Designing a minibinder against shikimate kinase

The surface covered by the binder, on shikimate kinase from Lentisphaerota, consisted of a helix, the loop following it, and the start of another helix near the end of the chain. It offered small nonpolar side chains and exposed backbone, bordered by a lysine on one side and glutamates on the other.

Target sequence: MKTSSRKNITLCGIKHAGKTSAAKALSALTGMPFADSDDALKELYCKETGTDLTVRAIFQTLGESGFRQLEVRALRDLFSGNECMIIALGGGVLSNPFLTEEDRKNFGFLCCLDVQDEVAYQRIIQNGLPPFLKDKPDPFQALCEMNRSRREMFREYADFIVEIGDAGEATPEKTAEKILAAYEENK

Starting binder, 67 residues: SIIEELREEFEEIKDSLWDAFANYAQENLYPKKATLEQRKKAVAKFGAFIEELEKEFEKFIEELEKQ

Co-folded model of the target and the binder:
């Protein structure tokens, strides 16, 4: 059975996959408004506590369980709106244990940006190793293992996977056009 | 390092430019005003501009690294 109702288009991907810029390009292509789940999380935290913190600081303050609960509440705020949106998901959202099946349905057309580990690592080291890698005896292998788990989640949940290879072709506009084409084919 | 700081700043600039363009598109190229083809053309043109900025930035970084 097919419906003609609009759905959210939700982007996930590993850090440095260009997810946010691709989502903004897709917003411009479709006319759908853009939201970032990390921004929604920060706004909710600030509203409840009066404190304007980074996502990293909020995670450090609340711990993983508290952060993941806040993350789901922020997503539900986005889902409660009247308009279908382009949503860029923060890292780790797909594995959030507090997501329900109803929450997952509200992602609508879920697109995951998959970046080869070598490409992702080169992008990360250009900006300096993040704390979760600094103390690892083999930072590249640690990244690979983390991304393997994320790719398993992509295969389980995504409606479409954008492959971003070492060809250096992953511009936001090209990624957005691929997503739009896949979305149109799945109407 | 200073090179790493410049790269971080450049990434932030690119993100900010995409945000400004997306806001422009929401106000000036929304579906009732602009066709899909007009929006595709605008996005491609803006993307090409960003790609040119990336090329110029990398040339600048290469010159710094030669010193």
């Amino acid at each position: 059975m097919k419906t003609s109702s609009r759905k959210n288009i939700t982007l996930c991907g590993i850090k440095h996959a260009g997810k946010t810029s691709a989502a903004k390009a897709l917003s411009a292509l479709t006319g759908m408004p853009f939201a970032d789940s990390d921004d929604a999380l920060k706004e909710l935290y600030c509203k409840e506590t009066g404190t304007d913190l980074t996502v990293r600081a909020i995670f450090q303050t609340l711990g993983e369980s508290g952060f993941r609960q806040l993350e789901v509440r922020a997503l539900r705020d986005l889902f409660s709106g009247n308009e279908c949106m382009i949503i860029a998901l923060g890292g780790g959202v797909l594995s959030n244990p507090f997501l329900t099946e109803e929450d997952r349905k509200n992602f609508g057309f879920l697109c995951c940006l998959d970046v080869q580990d070598e490409v992702a690592y080169q992008r990360i080291i250009q900006n300096g190793l993040p704390p979760f890698l600094k103390d690892k005896p083999d930072p590249f292998q640690a990244l690979c293992e983390m991304n393997r788990s994320r790719r398993e989640m992509f295969r389980e949940y995504a409606d479409f996977i954008v492959e971003i290879g070492d060809a250096g072709e992953a511009t936001p506009e090209k990624t957005a056009e691929k997503i739009l084409a896949a979305y149109e084919e799945n109407k | 390092s200073i090179i790493e700081e410049l790269r971080e700043e450049f990434e932030e600039i690119k993100d900010s430019l995409w945000d400004a363009f997306a806001n422009y598109a929401q106000e000036n190229l929304y579906p009732k005003k602009a066709t899909l083809e007009q929006r595709k053309k605008a996005v491609a043109k803006f993307g090409a501009f960003i790609e040119e900025l990336e090329k110029e930035f990398e040339k600048f970084i290469e010159e710094l690294e030669k010193q």

The binder had two helices joined by a loop. On the first helix, Trp18 lay against target Ser21, Lys24, Ala25 and Pro172, Asp19 formed a salt bridge with target Lys24, and Phe21 and Ala25 met target Ala28. The second helix ran past target Leu29, Thr171 and Glu173.

All structures and binding outcomes here were predictions, with no experimental measurements behind them. Each variant was made from the best design so far, called the working design, and compared with it. Mutations always refer to the binder.

Variant 1. Against the target, the Glu51Gln variant was predicted to perform better than the starting design. Glu51, on the binder's second helix, had rested on target Thr171 with its negative charge close to target Glu173. Glutamine kept that contact without the charge, which probably relieved repulsion. Among other shifts, binder Tyr30 gained hydrogen bonds to the backbone of target Leu29 and Thr30. This variant became the working design.

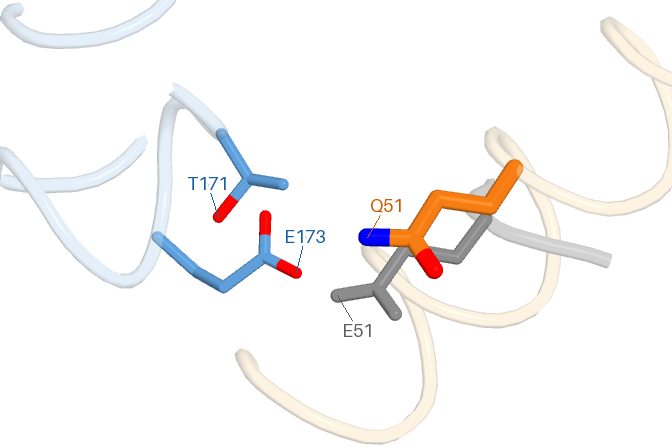
Glu51Gln near target Thr171 and Glu173, with the old side chain in gray, the new one in orange and target residues in blue. These views use one predicted model apiece and draw its polar contacts as dashes; the description keeps to bonds found in a majority of the models.

Variant 2. Pro31Ala left the design an about equally good binder in the prediction. Neither residue at this loop position made lasting contact with the target. Hydrogen bonds from binder Gln26 and Tyr30 to the target backbone disappeared at no evident cost. The working design kept proline.

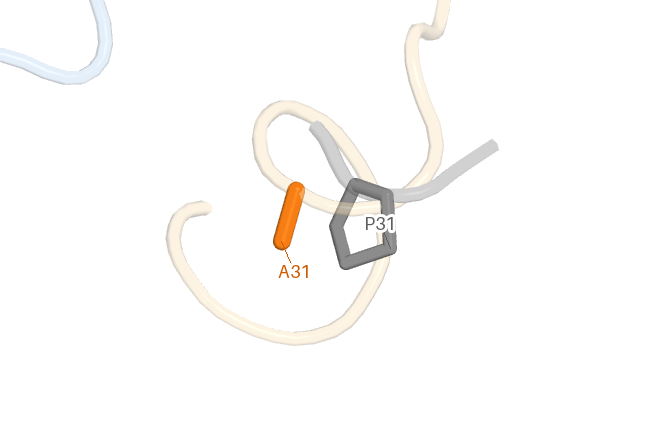
Pro31Ala, with no target residue close enough to be drawn.

Variant 3. With Trp18Gln in place, the binder was predicted to underperform the working design. The tryptophan had stretched from target Ser21, Lys24 and Ala25 across to Pro172, joining the two helical parts of the site. The variant could not be placed reliably, so its contacts were unknown. A smaller, polar amide probably could not replace the broad ring surface, and tryptophan stayed.

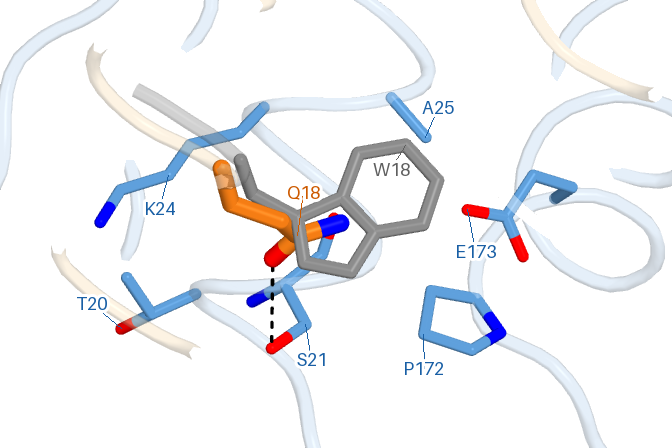
Trp18Gln with target Thr20, Ser21, Lys24, Ala25, Pro172 and Glu173.

Variant 4. Ala25Glu, when placed in the working design, shifted predicted binding very unfavorably. Binder Ala25 had sat directly against target Ala28, and no dependable bound arrangement emerged for the variant. The likely difficulty was fitting a longer, charged side chain into a close nonpolar contact between helices. The mutation was dropped.

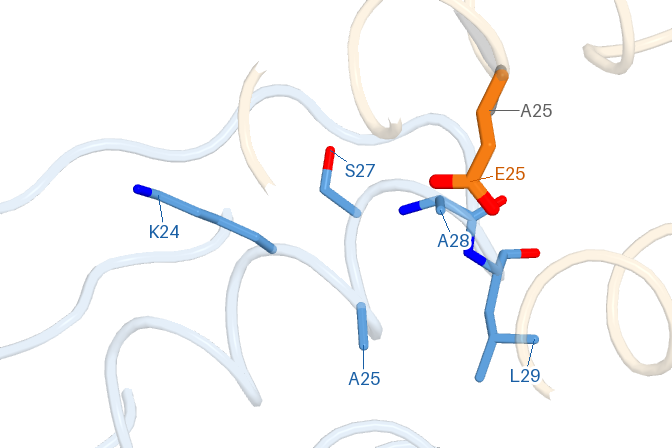
Ala25Glu, with the variant laid onto the earlier design's pose beside target Lys24, Ala25, Ser27, Ala28 and Leu29.

Variant 5. Asp15Met was evaluated for its effect on binding, and the computed call was unfavorable. Asp15, on the binder's first helix, had hydrogen bonded to target Ser21 and shared a backbone hydrogen bond with target Lys24. Methionine merely leaned on that serine, while binder Trp18 lost contact with it. An acidic side chain may have suited this polar edge better than a hydrophobic one, and aspartate was retained.

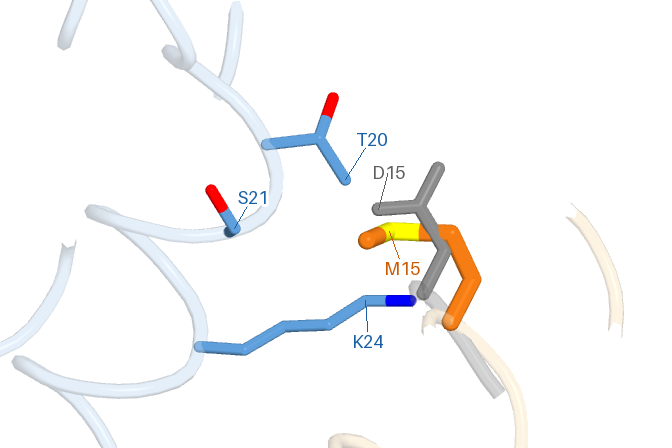
Asp15Met beside target Thr20, Ser21 and Lys24.

Variant 6. Predicted affinity for the Gly47Ala variant went down. Glycine, on the binder's second helix, had only grazed target Glu173, whereas alanine packed against it. Elsewhere, binder Asp15 lost its hydrogen bond to target Ser21, and binder Tyr30 lost its bonds to the target backbone. These mixed changes did not clearly explain the decline, and alanine was not adopted.

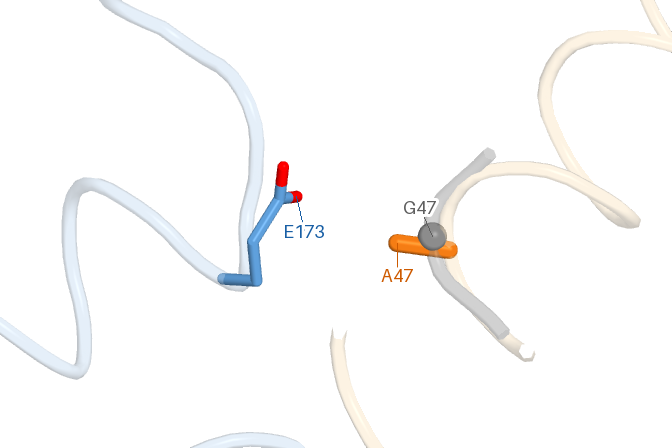
Gly47Ala beside target Glu173.

Variant 7. The Ala44Arg variant was predicted to perform on par with the working design. Alanine, on the second helix, had made only glancing contact with target Glu173, while arginine reached target Glu177 to form a salt bridge. Such a pair can yield little when water competes for the charges and a long side chain must be held still, which may have happened here. Alanine remained.

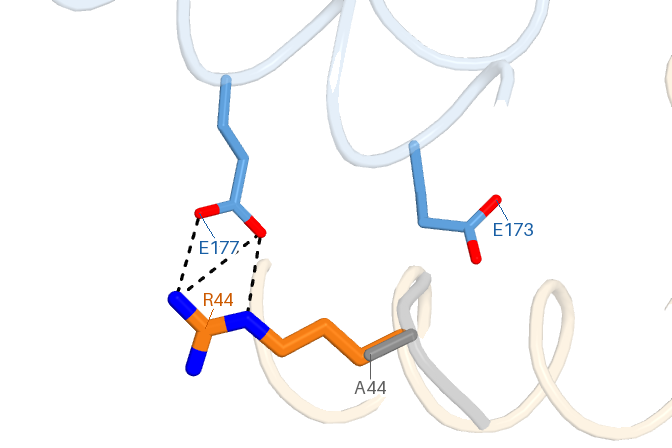
Ala44Arg with target Glu173 and Glu177.

Variant 8. Ala22Val and Gly47Val together left the design a stronger predicted binder. Binder Ala22 had skimmed target Lys24, Ser27 and Ala28, and valine now settled against that lysine. From the other helix, binder Val47 packed against target Pro172 and Glu173, where glycine had offered almost nothing. Binder Arg39 gained packing with target Leu29, and binder Val43 with target Ala25, although binder Asp15 lost its hydrogen bonds and binder Asp19 its packing against target Lys24. Added nonpolar contact plausibly outweighed the losses, but neither valine was tested alone, so the credit could not be divided. Both entered the working design.

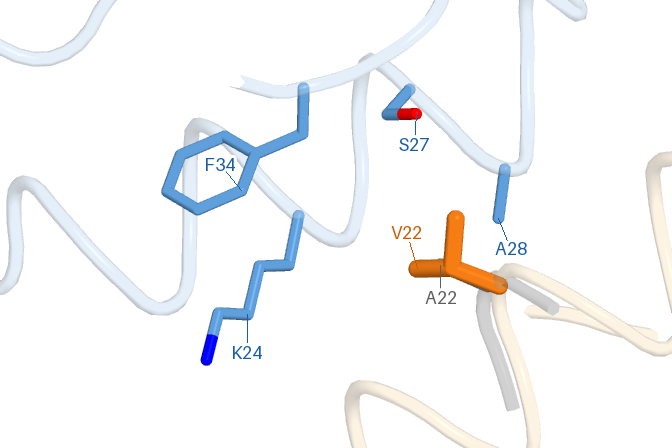
Ala22Val with target Lys24, Ser27, Ala28 and Phe34.

Variant 9. With Ile2Leu in place, the binder roughly matched the working design in predicted binding. This position, at the beginning of the first helix, had no steady partner on the target before or after the exchange. Isoleucine was kept.

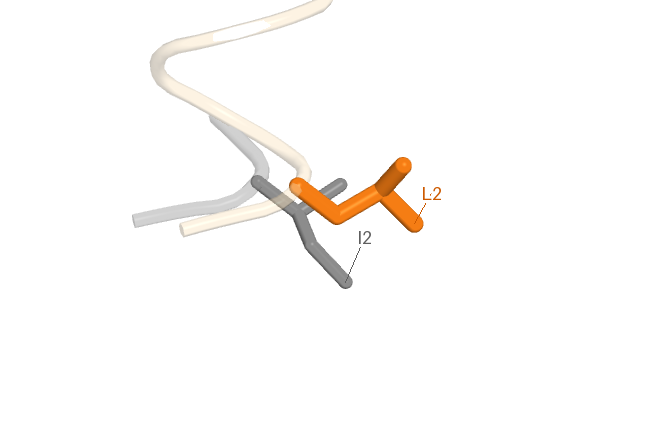
Ile2Leu, with no target residue near enough to appear.

Variant 10. Asp19His, when placed in the working design, shifted modelled binding sharply for the worse. Aspartate had formed a salt bridge with target Lys24, while histidine held no stable contact. Binder Trp18 also lost its packing against target Ser21 and Pro172, and binder Val22 came away from target Lys24. Binder Asp15 picked up a salt bridge to the lysine without rescuing the result, suggesting that the placement of the negative charge mattered for seating the first helix. Asp19 stayed in the binder.

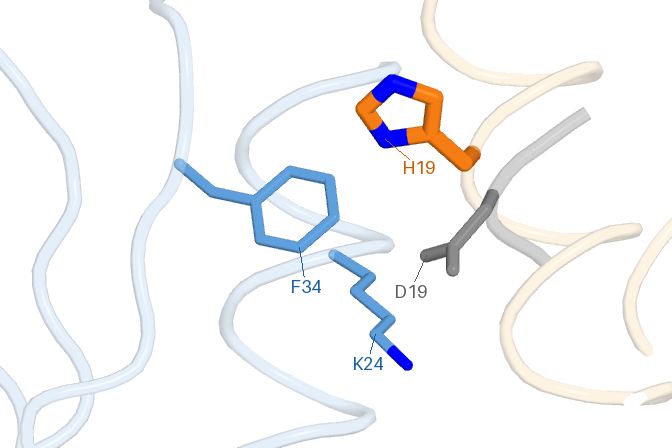
Asp19His near target Lys24 and Phe34.

Variant 11. Leu64Ile was assessed for its effect on binding, and the prediction was neutral. Near the end of the second helix, neither side chain engaged the target, consistent with the lack of an effect. The mutation was not carried forward.

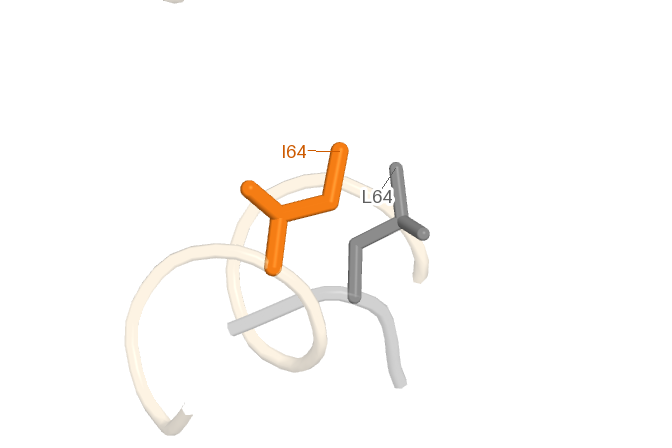
Leu64Ile, with no target residue within drawing range.

Variant 12. Predicted affinity for the Glu8Ala variant stayed about the same. Neither residue at this first-helix position made persistent contact with the target. The contrast with Glu51Gln suggested that the benefit of removing a negative charge depended on what lay opposite it. The working design was unchanged.

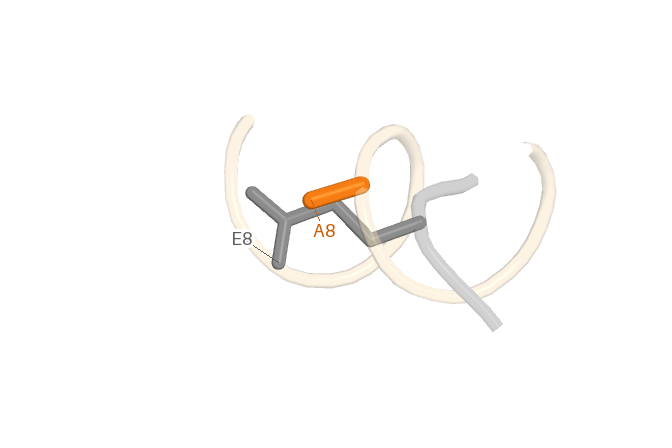
Glu8Ala, with no target residue close enough to show.

Variant 13. Against the target, the Val43Ile variant performed about as well as the working design in the calculation. Valine, on the second helix, had contacted target Ala25, Leu29 and Glu173. Isoleucine exchanged target Ala25 for Ala28 and kept the others, while binder Lys40 lost its contact with target Leu29. The position appeared to accept either branched hydrophobic residue, and valine was retained.

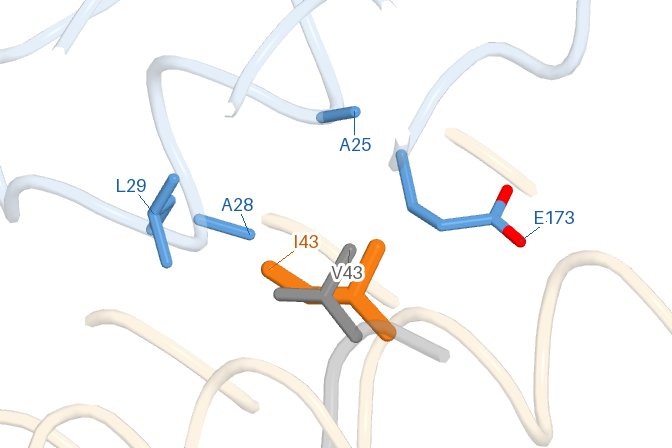
Val43Ile among target Ala25, Ala28, Leu29 and Glu173.

Variant 14. Ala25Gly and Gln26Phe together left the design a far weaker predicted binder. Glycine gave up the alanine's contact with target Ala28. Glutamine had touched target Gly31 and hydrogen bonded to the backbone of target Met32, whereas phenylalanine, whose ring cannot make that bond, lay on target Ala28. Binder Phe21 lost its own contact with that alanine, and binder Tyr30 stopped packing against target Thr30 and Gly31, although binder Arg39 gained a hydrogen bond to the backbone of target Ala28. Either the missing methyl group or the polar-to-aromatic exchange could have disturbed the fit, and neither mutation was kept.

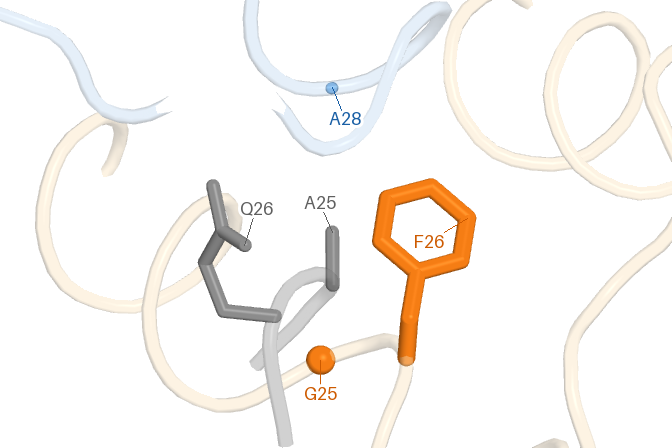
Gln26Phe and Ala25Gly near target Ala28, with the old binder laid onto the new pose.

Variant 15. With Trp18Met and Lys40Arg in place, the binder was predicted to underperform the working design by a wide margin. Methionine still touched target Ser21 and Lys24 but no longer reached target Ala25 or Pro172. Arginine, on the second helix, preserved the lysine's packing against target Leu29 and Glu177 and added a salt bridge to the latter. Binder Val43 lost contact with target Ala25, while binder Gln26 gained a hydrogen bond to the backbone of target Ser27. Given Trp18Gln, losing the ring was the likelier cause, though the paired change could not establish this. Both mutations were discarded.

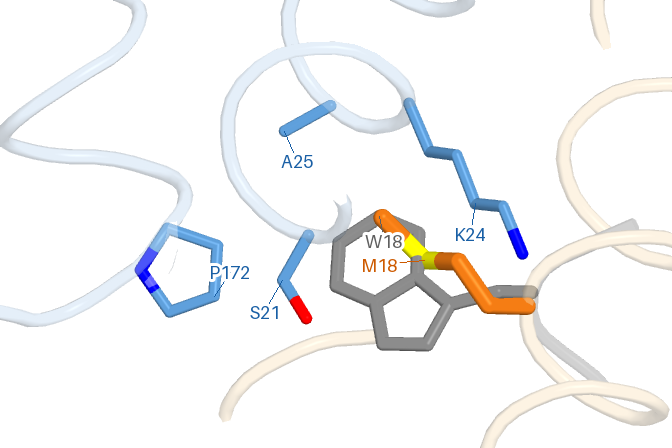
Trp18Met with target Ser21, Lys24, Ala25 and Pro172.

Variant 16. Asp15Glu, when placed in the working design, left predicted binding about where it was. By this stage the aspartate only brushed target Lys24, and glutamate did the same. With the negative charge preserved, the extra length seemed to matter little. Aspartate remained.

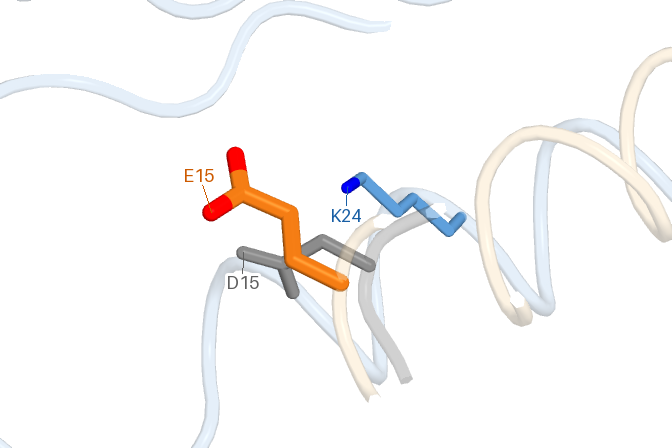
Asp15Glu near target Lys24.

Variant 17. Gln26His was evaluated for its effect on binding, and the computed call was favorable. From late in the first helix, histidine maintained the glutamine's contact with target Gly31. It replaced the hydrogen bond to the backbone of target Met32 with bonds to the side chain and backbone of target Ser27. Its compact ring, able to donate and accept hydrogen bonds, probably fitted the end of the target helix better. The mutation joined the working design.

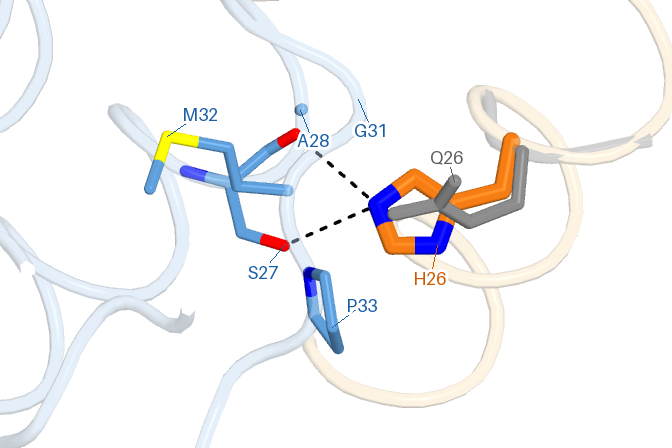
Gln26His with target Ser27, Ala28, Gly31, Met32 and Pro33.

Variant 18. Predicted affinity for the variant carrying Asn23Lys and Tyr30Val stayed about the same. Position 23, on the binder's first helix, had no lasting target contact in either form. In the loop, tyrosine had hydrogen bonded to the backbone of target Leu29 and Thr30 and lain against target Thr30 and Gly31, while valine kept only the glycine contact. As with Pro31Ala, those hydrogen bonds appeared dispensable. Neither mutation was adopted.

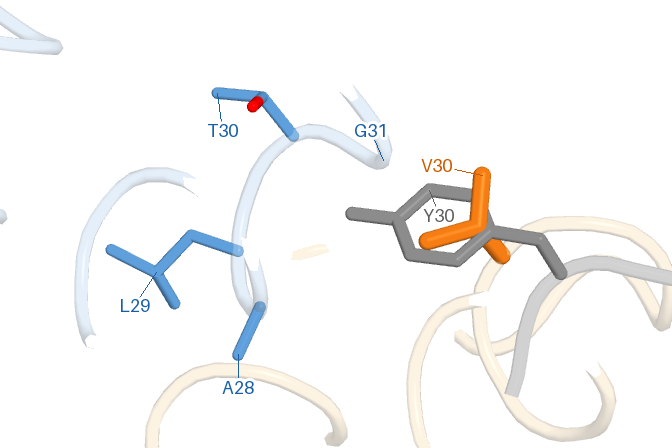
Tyr30Val with target Ala28, Leu29, Thr30 and Gly31.

The best design overall was variant 17, which carried Ala22Val, Gln26His, Gly47Val and Glu51Gln. It was predicted to bind far better than the starting design, and its interface was modelled with confidence.

Final sequence: SIIEELREEFEEIKDSLWDAFVNYAHENLYPKKATLEQRKKAVAKFVAFIQELEKEFEKFIEELEKQ

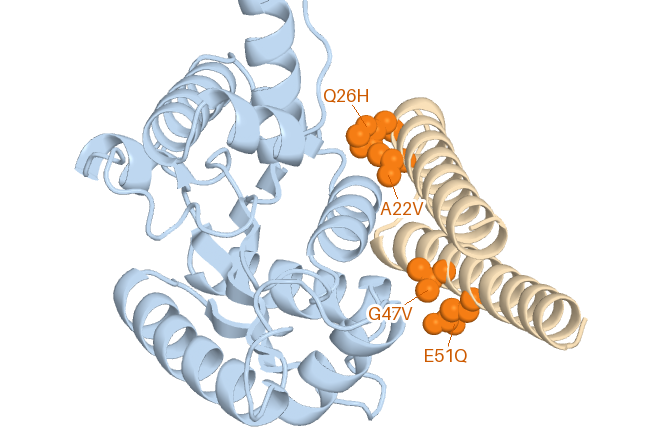
The whole final complex, with the target in pale blue, the binder in pale orange and the side chains that differ from the start as orange spheres.

On the binder's first helix, the predictions favored a broad aromatic residue, Trp18, spanning target Ser21, Lys24, Ala25 and Pro172, and an acid, Asp19, paired with target Lys24. They favored a small alanine at binder position 25, which shared target Ala28 with binder Phe21, and a hydrogen-bonding histidine at position 26 facing target Ser27. Valines at binder positions 22 and 47 were favored as a pair, although alanine alone at 47 was not. On the second helix, position 43 accepted valine or isoleucine against target Leu29, and position 51 did better with a neutral amide than with an acid near target Glu173.

The predictions argued against smaller replacements for binder Trp18, histidine in place of the acid at 19, methionine at 15, glutamate at 25, and glycine at 25 combined with phenylalanine at 26. An added salt bridge to target Glu177 and changes away from the interface brought no predicted gain. Overall, they favored close nonpolar packing over the target's small side chains, with well-placed charges and hydrogen bonds around it.